Improving a Minibinder Against a NIPSNAP Family Protein, Step by Step

The target is a NIPSNAP family protein from Microbacterium; the sequence shown may be only one domain of it. The binder is a 75-residue minibinder built from three helices.

Target sequence: MPQVTVHLRYEIDPDKLEEFTHYGREWIRLVDKLGGTHHGYFLPSEGDSDEAFALFTFPSLAEYEAYRTASFSDPECVAMFDYARETGCIRRYERRFLAPVLS
Starting binder sequence: GLGSPEEFERLMREFREAGREFEEKVPKHSPEIREAELADFERYRAELQRLIEAGDIEGFRRIHREAMYLLTAPD

Predicted structure:
């Protein structure tokens, strides 16, 4: 079963960059906890101030789906879903699935 | 516990509206991925319907919250 890389593009509230950074640090740990390998969050530095990205990889689409299902009832993941909603740090997002080339 | 018909209807309306937006976001050129994402959505729809028929408002609220995470929340 091929690996799958999840690419997230976020439109963030630039006034909430600290909140988004906290969100990203927690999701790095949570994805790792739930069987993925997180490659990091990439925040605005130069240019547009409202765009950010994250990349993480699962051993298969099936394992990604198991992770998503578990996350909807995992207390730590739920806390971060609620945190993003309450702070408003993420305005919109796109999720895409990529085939990784890692060597 | 017992839920009012108005609460079930409001929460189902919220679910359906988020579902339409979710379906628009699912990638069109990844048939396997699209099928999996839509199957998750359909699975939640079926469970919510079962919980309405059972009159189980506490279970409905729980599953509705999980479904809304699927439909609206990034990781």

Structures and changes in binding alike are computed here, not measured in the lab.

The site on the target is rich in aromatic side chains, with charged residues among them. In the starting design, binder helix 2 lies near target Leu61, Glu65 and Phe97: Ile33 touches Leu61 and Phe97, Ala36 touches Glu65, and the acidic Glu37 and Asp40 also sit near Glu65. On helix 3, Glu66, Tyr69 and Leu70 all meet target Phe72, and Tyr69 also reaches Val78, Phe81 and Asp82. The binder's last residues, Ala73, Pro74 and Asp75, form a tail. Asp75 sits among target Trp27, Phe56 and Tyr67 and forms salt bridges with Arg68 and Arg95.

Each step below tests one or two replacements on the working design, which is the best version so far. A replacement is kept only if the new version ranks above it.

Step 1. The replacement is A36V, in the middle of helix 2. It is predicted to be neutral, so the working design stays as it was. Ala36 rests against target Glu65, and Val36 does the same. The added bulk is small and brings no new contact, which probably explains why so little changes.

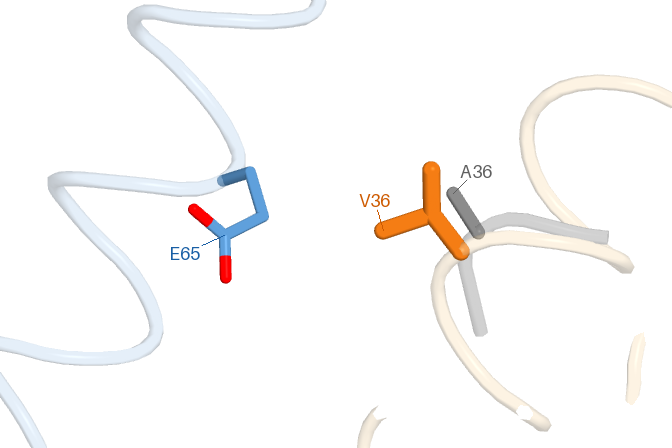
A36V on binder helix 2, with the old side chain gray, the new one orange and target Glu65 blue. Throughout, dashed lines are the polar contacts of just the one model drawn; some don't hold up in repeat predictions, and the text doesn't count them.

Step 2. Two replacements come together: Y44I on helix 2 and L71F on helix 3. The pair is predicted to be severely damaging and is dropped. In the working design, Tyr44 only grazes target Phe72 and Leu71 only grazes Tyr93. With both changed, the model no longer settles on a reliable placement for the binder, so there are no new contacts to interpret. Neither replacement can be blamed on its own.

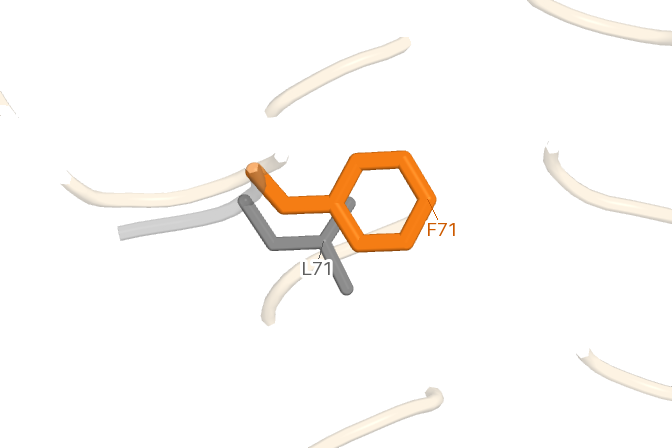
L71F on binder helix 3, where no target residue is close enough to be drawn.

Step 3. L70A shortens a side chain on helix 3. The variant underperforms in silico, and Leu70 stays. Both leucine and alanine touch target Phe72, so the contact survives in name. Alanine is much smaller, though, and probably offers that aromatic ring less hydrophobic surface.

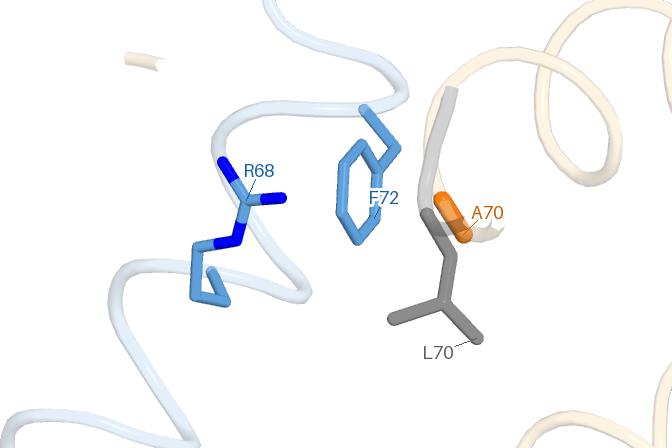
L70A on binder helix 3, near target Arg68 and Phe72.

Step 4. Y44F on helix 2 is paired with A73V in the tail. Together they are predicted to be harmful, and neither is kept. Phe44 now makes fuller contact with target Phe72, and Val73 touches Phe81 and Arg85. However, the backbone hydrogen bond from residue 73 to Arg95 disappears, as does the one from Thr72 to Tyr93. A likely reading is that the bulkier valine disturbs the tail, although the pairing leaves this unproven.

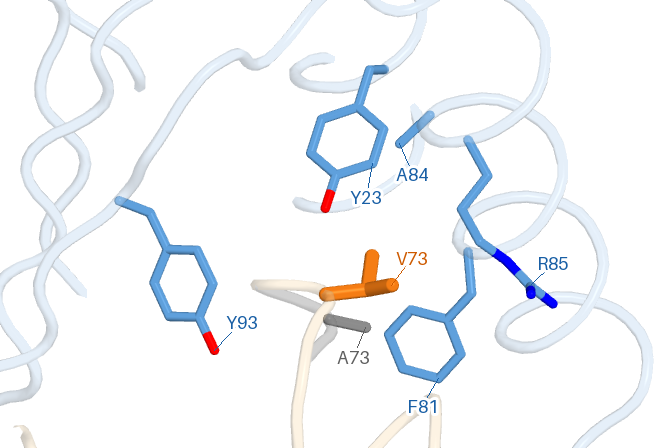
A73V in the binder's tail, near target Tyr23, Phe81, Ala84, Arg85 and Tyr93.

Step 5. E66D and L70F are both on helix 3. The double variant is less likely to bind, by the model, and the working design is unchanged. Asp66 and Phe70 both still touch target Phe72. The losses lie elsewhere: Ala36 leaves Glu65, and Pro74 leaves Tyr10 and Ile90. The larger phenylalanine may shift how the binder sits, but the shorter aspartate could also contribute.

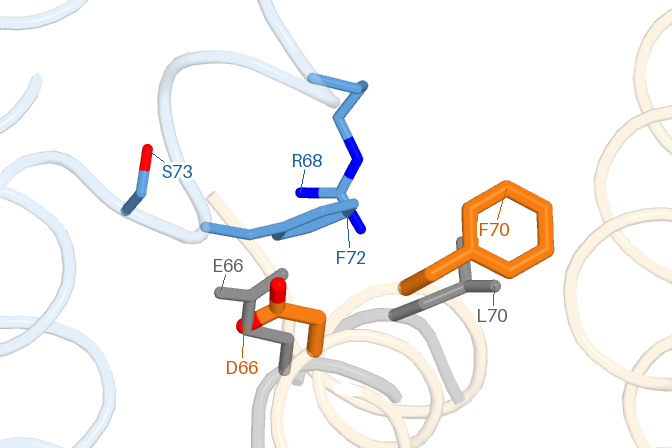
E66D and L70F on binder helix 3, near target Arg68, Phe72 and Ser73.

Step 6. L70I on helix 3 is combined with A73R in the tail. This pair is predicted to be highly deleterious and goes no further. Before the change, Leu70 touches target Phe72, while Ala73 rests on Phe81 and its backbone bonds to Arg95. Afterwards the model gives no dependable arrangement. A long, positively charged arginine seems a poor substitute for a small residue this close to target Arg95, but the effect of the isoleucine is not separated out.

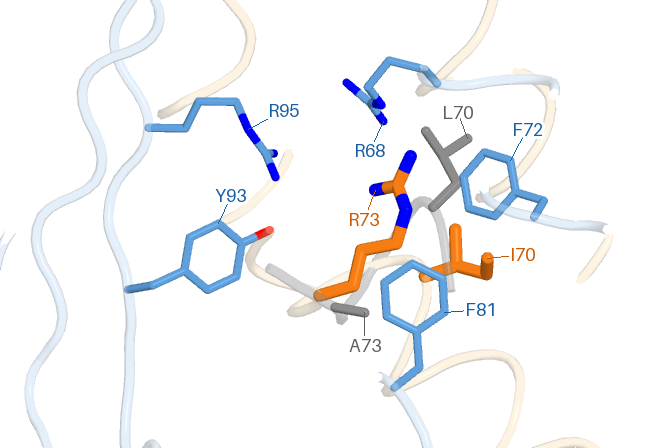
L70I and A73R, near target Arg68, Phe72, Phe81, Tyr93 and Arg95.

Step 7. E32Q on helix 2 is tested with E66D on helix 3. Together they are predicted to be strongly harmful, and both are discarded. Gln32 gains a contact with target Leu61, where Glu32 made only a slight one. Asp66, in contrast, loses the steady contact that Glu66 had with Phe72. Aspartate's shorter side chain may be the reason, yet in step 5 the same residue kept that contact, so the contacts only partly explain the size of the drop.

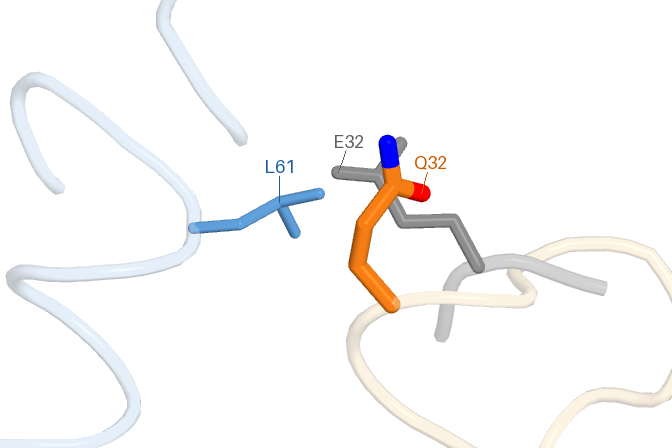
E32Q on binder helix 2, near target Leu61.

Step 8. P5A is on helix 1. It is predicted to be tolerated, with no real change in rank, so the working design keeps Pro5. Neither proline nor alanine has a steady contact with the target here, which fits the flat result.

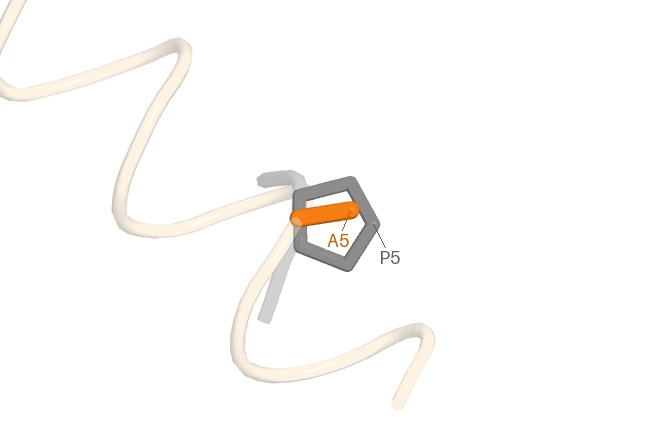
P5A on binder helix 1, where no target residue is close enough to be drawn.

Step 9. D75P changes the last residue of the tail. It is predicted to be extremely damaging and is rejected. Asp75 forms salt bridges with target Arg68 and Arg95, a side-chain hydrogen bond to Tyr67, and backbone hydrogen bonds to Tyr10, Tyr23 and Tyr41. Pro75 touches Leu8, Tyr23 and Trp27 and keeps only a backbone hydrogen bond, to Tyr67. Proline has no charge with which to answer the two arginines, and this is the likeliest reason for the fall. New salt bridges from Glu14 and Glu37 to other parts of the target do not make up for it.

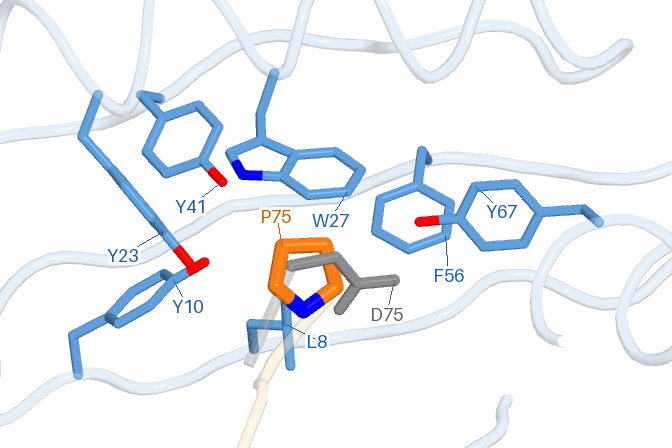
D75P at the end of the binder, near target Leu8, Tyr10, Tyr23, Trp27, Tyr41, Phe56 and Tyr67.

Step 10. F41E swaps an aromatic residue on helix 2 for an acidic one. It is predicted to be beneficial and is carried forward. Neither Phe41 nor Glu41 has a steady contact with the target. Elsewhere, Pro27 now touches Phe97 and the backbone of Leu70 bonds to Arg68, while Pro74 leaves Tyr10 and Asp75 no longer rests on Tyr67. These mixed shifts do not clearly explain the gain.

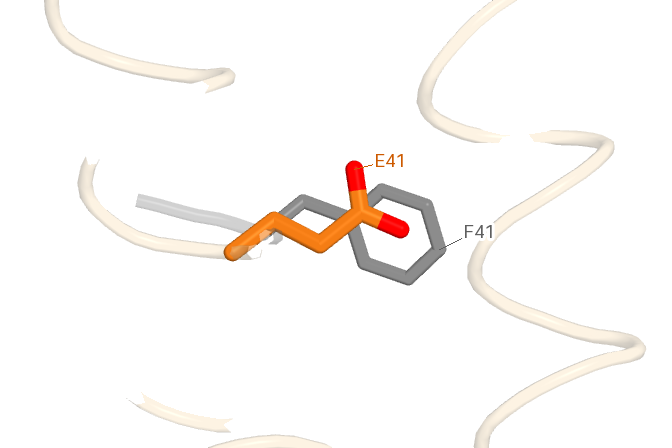
F41E on binder helix 2, where no target residue is close enough to be drawn.

Step 11. D75F returns to the end of the tail, now with Glu41 in place. The variant greatly underperforms in silico, and Asp75 remains. Phe75 gathers contacts with target Trp27, Tyr67, Arg68 and Phe72, but the salt bridges from residue 75 to Arg68 and Arg95 are gone. Glu37 moves in to pair with both arginines, and Ala73 loses its backbone hydrogen bond to Arg95. As with proline, the missing negative charge is the probable cause, and extra aromatic contact does not replace it.

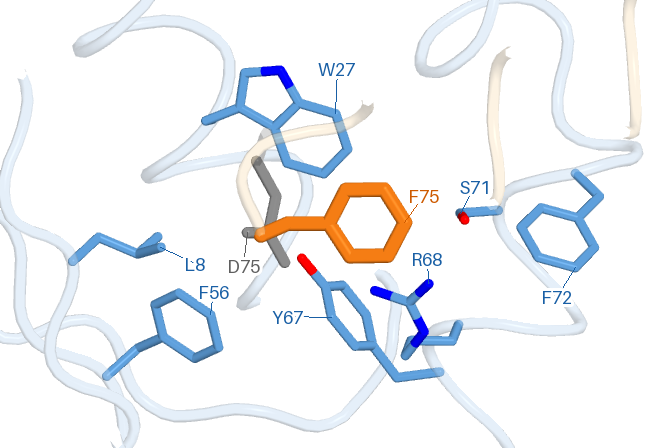
D75F at the end of the binder, near target Leu8, Trp27, Phe56, Tyr67, Arg68, Ser71 and Phe72.

Step 12. P27V, at the end of helix 1, joins E66Q on helix 3. The pair outperforms the working design in silico, and both replacements are kept. Val27 gives up proline's contact with target Phe97, but nearby His29 takes over, touching Phe97 and hydrogen bonding through its side chain to the backbone of Arg95. Gln66 stays against Phe72, as Glu66 did, without the charge. The new histidine contacts are a plausible source of the gain, but the two replacements are not tested apart.

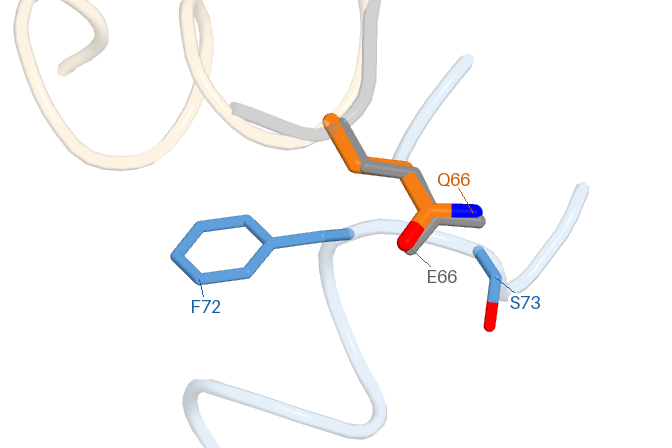
E66Q on binder helix 3, near target Phe72 and Ser73.

Step 13. A36V comes back, this time with D40M, one turn further along helix 2. Together they are predicted to be advantageous, and both join the working design. Val36 now touches target Leu61 as well as Glu65. Met40 lies against Glu65 and Arg68, where Asp40 had placed a negative charge near the negative Glu65. Arg43 also forms a salt bridge with Glu65. Removing that repulsion probably helps. A36V alone was neutral in step 1, which points towards D40M, but the background has changed since then and D40M is never tested alone.

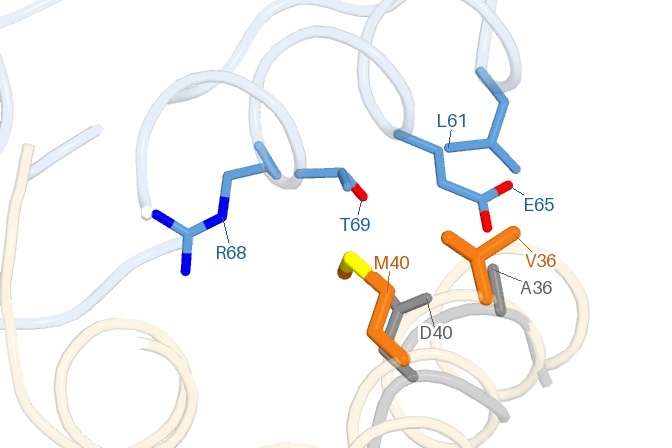
A36V and D40M on binder helix 2, near target Leu61, Glu65, Arg68 and Thr69.

Step 14. V36Q on helix 2 is paired with P74K in the tail. The result is far less likely to bind, by the model, and both are dropped. Val36 had been touching Leu61 and Glu65, while Pro74 lay against Ile90 and Tyr93 with a backbone hydrogen bond to Tyr23. The variant has no trustworthy placement on the target. Both replacements put a polar side chain where a nonpolar one had been, which may be the trouble, but their shares cannot be told apart.

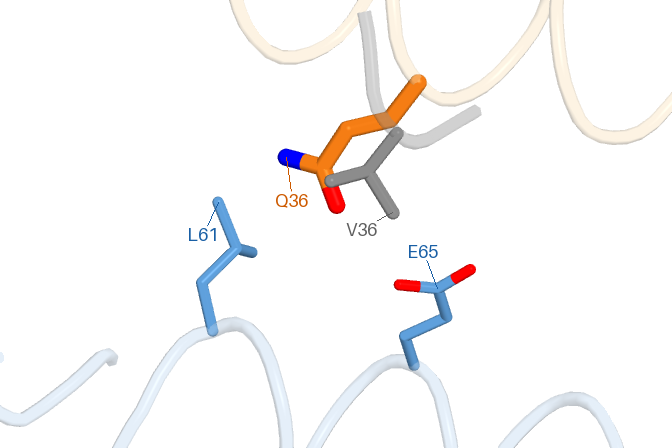
V36Q on binder helix 2, with the variant laid onto the earlier design's pose, near target Leu61 and Glu65.

Step 15. E37Y on helix 2 is combined with P74N in the tail. This too is predicted to be severely deleterious, and the working design stands. Glu37 had rested on target Phe97, and Pro74 had its contacts with Ile90 and Tyr93. Once again the model finds no reliable arrangement. Asparagine is polar where proline is not, which may suit Ile90 and Tyr93 poorly, but the tyrosine could equally be at fault.

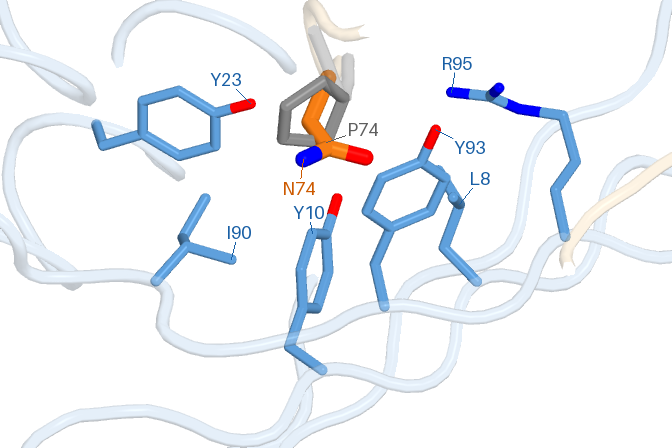
P74N in the binder's tail, near target Leu8, Tyr10, Tyr23, Ile90, Tyr93 and Arg95.

Step 16. Y69V trims an aromatic residue on helix 3. It is predicted to be damaging, and Tyr69 is retained. Tyrosine touches target Phe72, Val78 and Phe81 and hydrogen bonds to Asp82. Valine keeps Phe72 and Phe81 but loses the other two. It is smaller and has no hydroxyl group, which fits the decline.

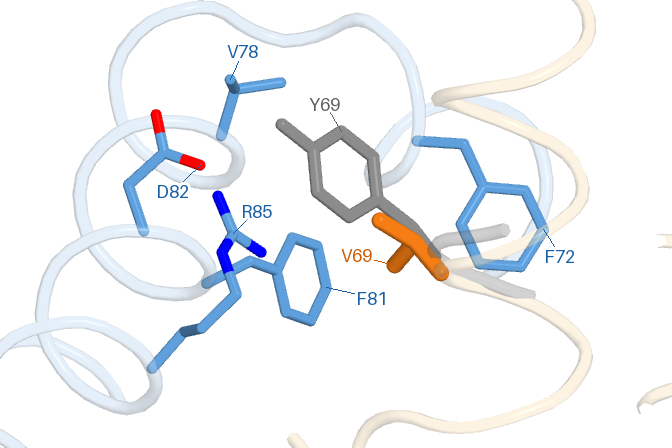
Y69V on binder helix 3, near target Phe72, Val78, Phe81, Asp82 and Arg85.

The best design overall is therefore the one from step 13, carrying F41E + P27V + E66Q + A36V + D40M. It is predicted to be far better than the start.

Final binder sequence: GLGSPEEFERLMREFREAGREFEEKVVKHSPEIREVELAMEERYRAELQRLIEAGDIEGFRRIHRQAMYLLTAPD

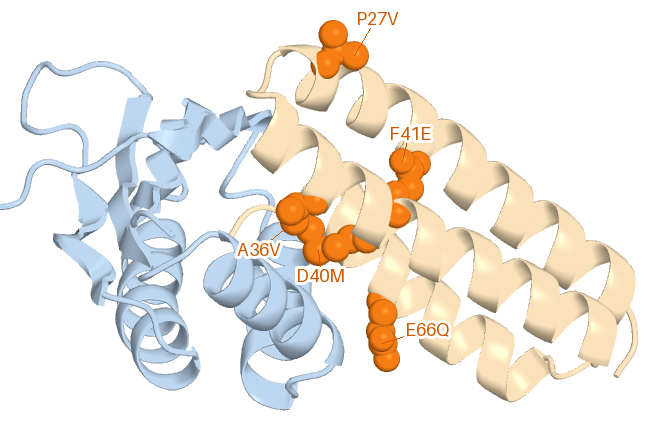
The whole final complex, with the target pale blue, the binder pale orange and the side chains that differ from the start shown as orange spheres.

What this target wants from a binder

The predictions favor an acidic residue at the end of the tail. Asp75 answers target Arg68 and Arg95, and neither proline nor phenylalanine replaces it. Just before it, they favor keeping small Ala73 and nonpolar Pro74. Valine and arginine at 73, and lysine and asparagine at 74, all appear in losing variants, though always beside a second replacement.

Around target Phe72, the predictions favor Tyr69, large and able to hydrogen bond to Asp82, and Leu70, which loses ground when cut to alanine. Isoleucine and phenylalanine at 70 also appear only in losing pairs. Gln66 belongs to a winning pair, whereas Asp66 appears in two losing ones.

Near target Glu65, the evidence leans towards uncharged side chains such as Met40 and Val36, with Arg43 supplying a positive charge. Near Phe97, His29 looks useful once Val27 is in place. Away from the contacts, position 5 matters little, yet F41E shows that a residue without a steady contact can still shift the prediction.

What to avoid, then, is losing the negative charge at the tail's end, trimming the side chains that meet Phe72, and, more tentatively, placing acidic residues beside Glu65 or polar ones at position 74.